Interviewer: The target is the alpha-ketoglutarate-dependent dioxygenase AlkB from Mycobacteriales: MKPSSSSSAGVPGLEVALDVISPELSARVRAHLMNEDRHHVSEIITDSERHLAPRLTSSYSDAPLSLDGMQRSLPWTDSLAQVRDVVARRFDAHFNYALANLYRDRADHTGWHCDKASLHEPGSKIAIVSFGATRSLEVRPLAGGVTSRFELIDSSVALMDLNMQQTHEHRIPPERRETNSRLSITLREIIILPKYLNHSDQPSS

The starting nanobody, numbered sequentially rather than by an antibody scheme, is: EVQLVESGGGLVQAGGSLRLSCVASGITIRRKYMAWYRQPPGNERDWVATIYRSLTDYADSVKGRFTVSRDNAKNTLYLQMNSLEPEDTATYYCWDYPHKIWGQGTLVTVSS

Designer: Every structure and binding outcome here is computed, and none has been measured.

Interviewer: Take R30S, in the binder's CDR1, where the arginine has no lasting contact with the target. Does it raise predicted binding?

Designer: It doesn't; predicted binding is flat. The serine makes no steady contact either, which probably explains the tolerance. A salt bridge appears between binder R53 and target E189, without evident benefit. The starting design remains the template, the best design so far, on which each variant is built.

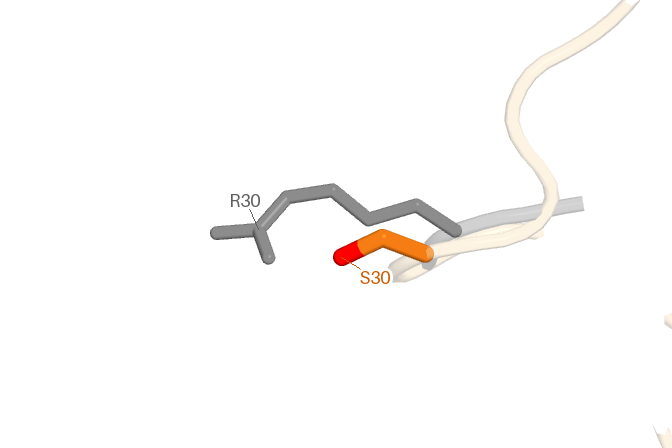
R30S is shown with the old side chain gray and the new one orange, while target residues, blue in close-ups, are too distant to appear. These views use one predicted model apiece and draw its polar contacts as dashes; the text goes by what most predictions agree on, which may be fewer bonds.

Interviewer: S54T adds a methyl group to a CDR2 serine that also sits out of steady contact. Is binding up, down or flat?

Designer: Flat, in the prediction. Threonine doesn't engage the target either, so the methyl seems to have nothing to work with. The template stands.

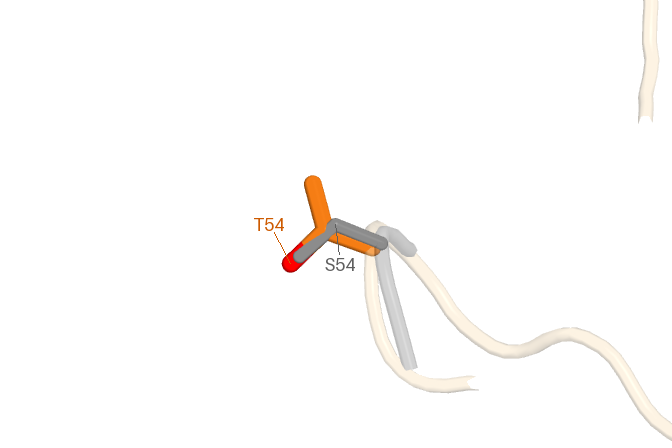
S54T is shown with no target residue near enough to draw.

Interviewer: Y33K and Y97F come together. Binder Y33, in CDR1, lies against target A63, P64, L197 and H199, and hydrogen-bonds to that histidine. Binder Y97, in CDR3, rests on target D62, A63, P64 and P75, and hydrogen-bonds to the L74 backbone. Keep or toss?

Designer: Toss; predicted binding worsens sharply, and the variant cannot be placed reliably on the target. Lysine puts a charge where a ring covered largely nonpolar side chains, while phenylalanine lacks tyrosine's hydrogen-bonding hydroxyl. Either change could be responsible, or both.

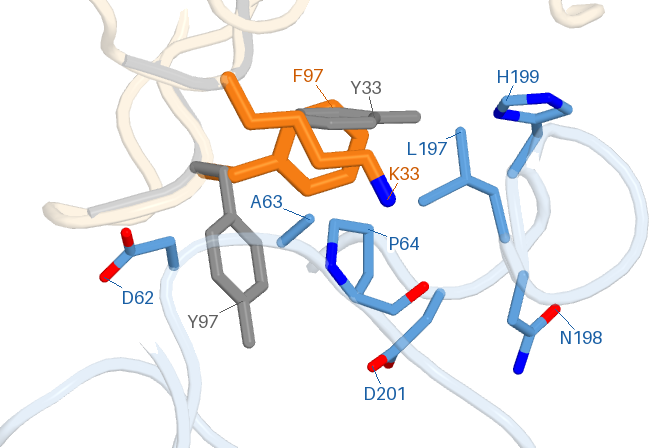
Y33K and Y97F are laid onto the template's pose beside target D62, A63, P64, L197 and H199.

Interviewer: D57S shortens a CDR2 aspartate that hydrogen-bonds to target H199, and Y97R replaces the ring against target P64 and P75. Does the pair raise binding?

Designer: It doesn't; it lowers predicted binding greatly, so neither edit is kept. No dependable pose emerges. Arginine may be a poor substitute for an aromatic face against prolines, and serine may not reach the histidine, but their effects can't be separated.

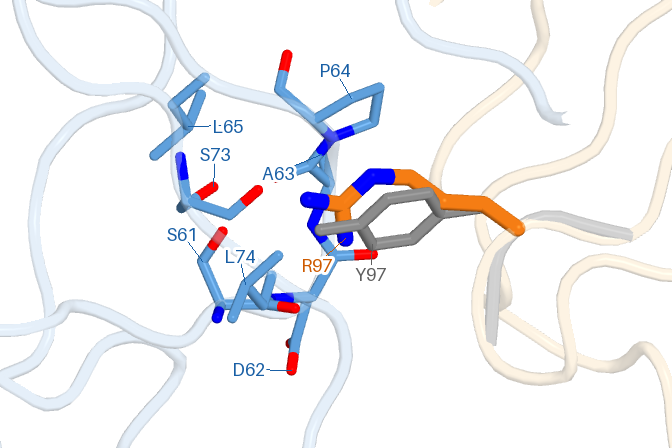
Y97R is overlaid on the template's pose among target D62, A63, P64, S73 and L74.

Interviewer: In CDR2, binder T50 touches target H199 and hydrogen-bonds to it. Up, down or flat after T50Y?

Designer: Down, as modelled, and the template keeps its threonine. The variant's placement is too uncertain to assign contacts. My inference is that a long, rigid tyrosine needs more room than this spot offers.

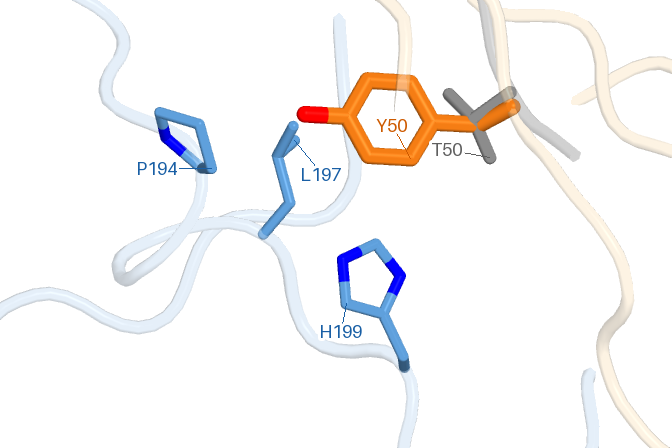
T50Y is shown with target P194, L197 and H199.

Interviewer: Y33R with Y97N replaces the binder tyrosines that share target A63 and P64. Keep or toss?

Designer: Toss; expected binding is far worse, with no trustworthy bound arrangement. Aromatic rings often sit well on proline, and a charged arginine and a small polar asparagine probably can't supply that surface. Again, the loss can't be pinned on one edit.

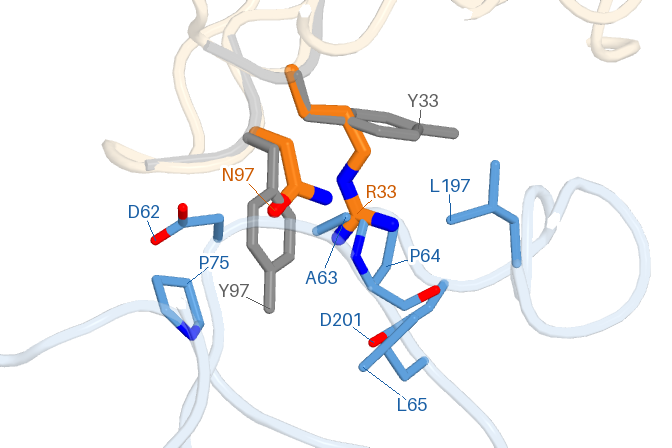
Y33R and Y97N are set onto the template's pose near target D62, A63, P64, P75 and L197.

Interviewer: L55W enlarges a CDR2 leucine that leans on target L193 and P194. With it, Y97E changes the tyrosine that covers target D62 through P64. Say whether that raises binding.

Designer: It doesn't; predicted binding falls steeply, and the template is unchanged. Without a credible pose, I can only suggest reasons. Glutamate could be repelled by target D62, and tryptophan could crowd the space leucine occupied.

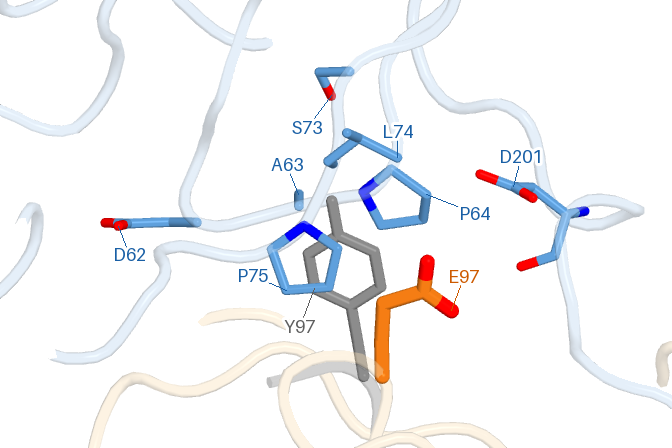
Y97E is superimposed on the template's pose with target D62, A63, P64, L74 and P75.

Interviewer: K100Q removes the charge from a CDR3 lysine that rests against target P75. Does binding go up, go down or stay flat?

Designer: It goes up in the prediction, and this variant becomes the template. Glutamine keeps the P75 contact, and binder Y97 gains a hydrogen bond to the backbone of target S61. Proline offers no countercharge to lysine, so a neutral side chain may be easier to bury there and may help the nearby tyrosine settle.

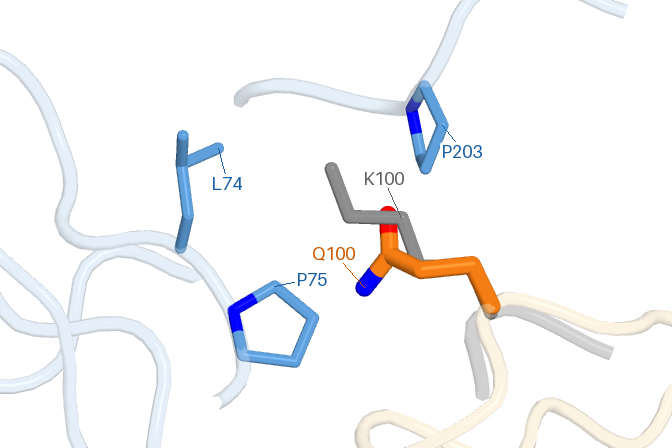
K100Q is shown beside target L74, P75 and P203.

Interviewer: Binder Y52, in CDR2, contacts target D62 and I192 and hydrogen-bonds to the aspartate. Would you keep or toss Y52P?

Designer: Toss; modelled binding is much worse, and no convincing complex results. Besides removing the aromatic ring, proline restricts the backbone and eliminates its amide hydrogen, which could distort CDR2.

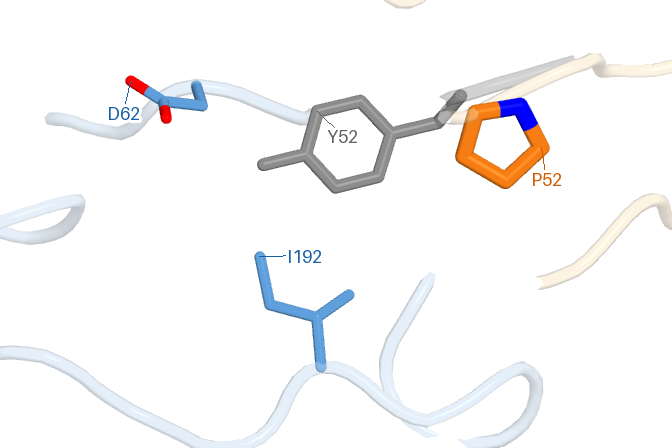
Y52P is laid onto the template's pose next to target D62 and I192.

Interviewer: M34I in CDR1 comes with H99N in CDR3. Neither original residue touches the target consistently. Do these edits raise binding?

Designer: They do, by the prediction, and both join K100Q in the template. Neither new residue makes steady contact. Elsewhere, binder Y37 now meets target D201, binder R45 forms a salt bridge with that aspartate, and binder Y52 reaches target A63. The hydrogen bonds from binder Y52 to target D62 and binder Y97 to target S61 disappear. The benefit may come indirectly through loop shape, and neither edit can be credited alone.

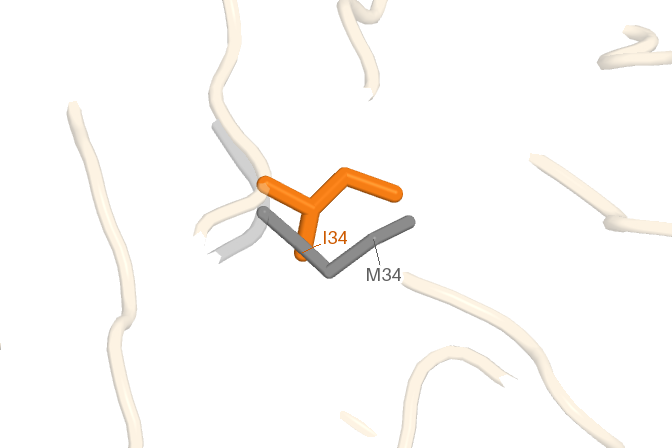
M34I is shown with no target residue within drawing range.

Interviewer: Y33F removes the hydroxyl from the binder tyrosine that bonds to target H199 and covers A63, P64 and L197. Up, down or flat?

Designer: Predicted binding is flat, so the template retains tyrosine. Phenylalanine still covers target A63, P64 and L197 but leaves H199. Binder Y52 trades its contact with target A63 for the D62 hydrogen bond, and binder R45 loses its salt bridge. The ring appears to matter more here than the hydroxyl.

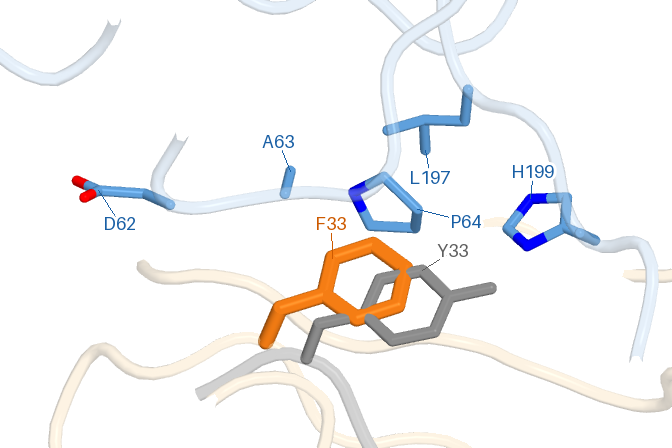
Y33F is shown among target D62, A63, P64, L197 and H199.

Interviewer: In the template, binder Y52 sits against target D62, A63 and I192. Keep or toss Y52I?

Designer: Either; computed binding is about the same, and the template stays. Isoleucine only grazes those residues, and the salt bridge from binder R45 to target D201 goes. Close contact at position 52 therefore seems dispensable, which suggests proline's problem lies in the backbone.

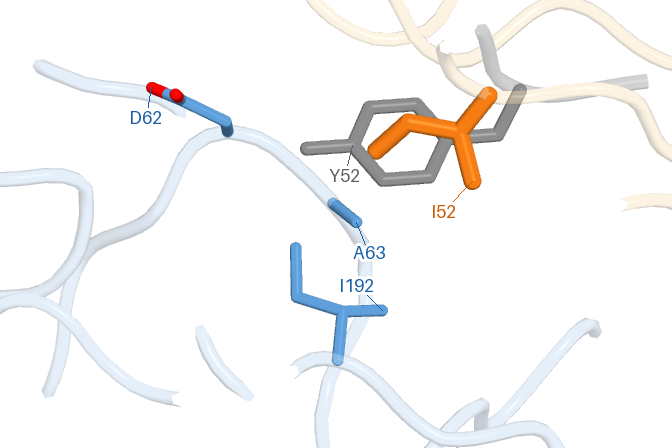
Y52I is shown with target D62, A63 and I192.

Interviewer: P98K changes a CDR3 proline that just brushes target P75. Does it improve binding?

Designer: It doesn't; the prediction is level, and the edit isn't carried forward. Lysine also only skims P75. Binder D57 gains contact with target H199, and binder W95 with target P203, while binder Y37, R45 and W102 let go of target D201. Those shifts may offset one another.

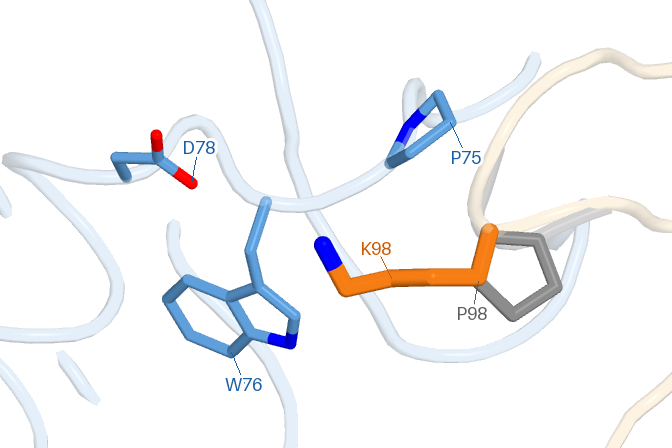
P98K is shown near target P75, W76 and D78.

Interviewer: T50L replaces the binder threonine that touches and hydrogen-bonds to target H199. Is binding up, down or flat?

Designer: Up, as predicted, and T50L enters the template. Leucine nestles against target L197 instead. Binder Y33 also releases target H199, binder D57 meets target P194, and binder Y52 regains its bond to target D62 while leaving A63. Hydrophobic contact between the leucines plausibly outweighs the lost bonds to the histidine. Leucine is also shorter than tyrosine, which may explain their different outcomes here.

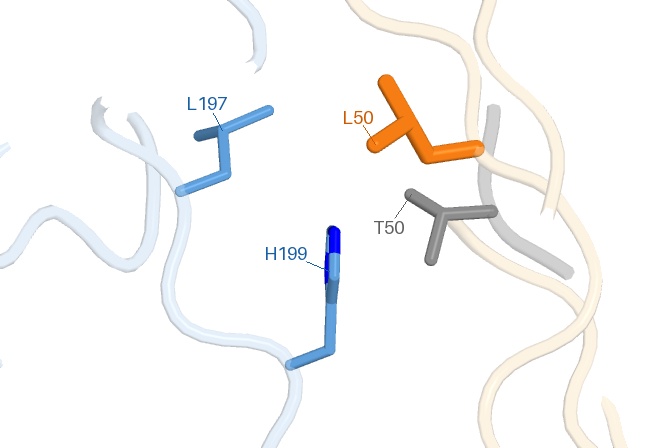
T50L is shown beside target L197 and H199.

Interviewer: On this template, binder Y52 again hydrogen-bonds to target D62 and touches I192. Is Y52P a keep or a toss here?

Designer: A toss; predicted binding drops heavily, and the pose is again unresolved. The same result in both backgrounds supports the idea that this stretch of backbone can't accommodate proline.

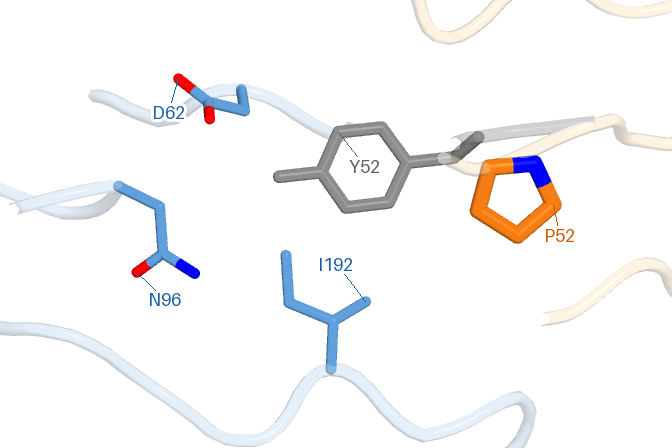
Y52P is overlaid on the template's pose with target D62, N96 and I192.

Interviewer: Binder D57 now lies against target P194. Does D57L raise binding?

Designer: It doesn't; it lowers predicted binding, so aspartate stays. Leucine still touches P194, but binder L55 loses its own contact there, and binder R45 and W102 disengage from target D201. The new leucine may displace its neighbour. Losing D201 is an incomplete explanation, since P98K loses it without a penalty.

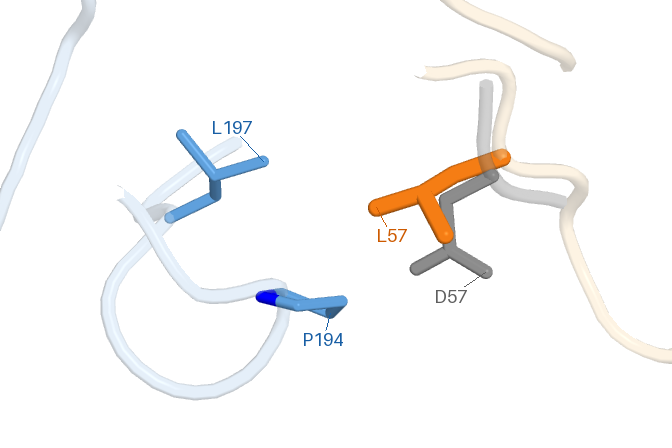
D57L is shown with target P194 and L197.

Interviewer: Which design is best overall?

Designer: The template carrying M34I, T50L, H99N and K100Q, which has a confidently modelled interface and far better predicted binding than the start: EVQLVESGGGLVQAGGSLRLSCVASGITIRRKYIAWYRQPPGNERDWVALIYRSLTDYADSVKGRFTVSRDNAKNTLYLQMNSLEPEDTATYYCWDYPNQIWGQGTLVTVSS

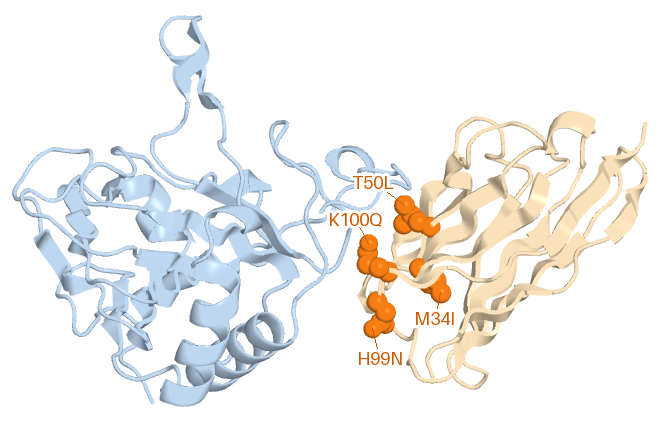
The whole final complex is shown with the target pale blue, the binder pale orange and the side chains changed from the start as orange spheres.

Interviewer: What does this target want from a binder?

Designer: The predictions favor aromatic rings over target A63 and P64. Binder position 33 accepts tyrosine or phenylalanine. Binder Y97 also reaches target D62 and P75, and in the final design hydrogen-bonds to target A63, S73 and L74. Every variant replacing it fares far worse, though always alongside another edit.

They also favor leucine at binder position 50 against target L197, neutral glutamine at binder position 100 against target P75, and the binder pair I34 and N99, away from direct contact. Binder L55 and D57 cover target P194. The binder's framework takes part too, with Y37 and W47 at target H199, and Y37, R45 and W102 at target D201.

On the binder, the predictions argue against proline at 52, where isoleucine is tolerated, and against tyrosine at 50 or leucine at 57. Added hydrophobic bulk seems to pay only where it has a nonpolar partner and room to fit.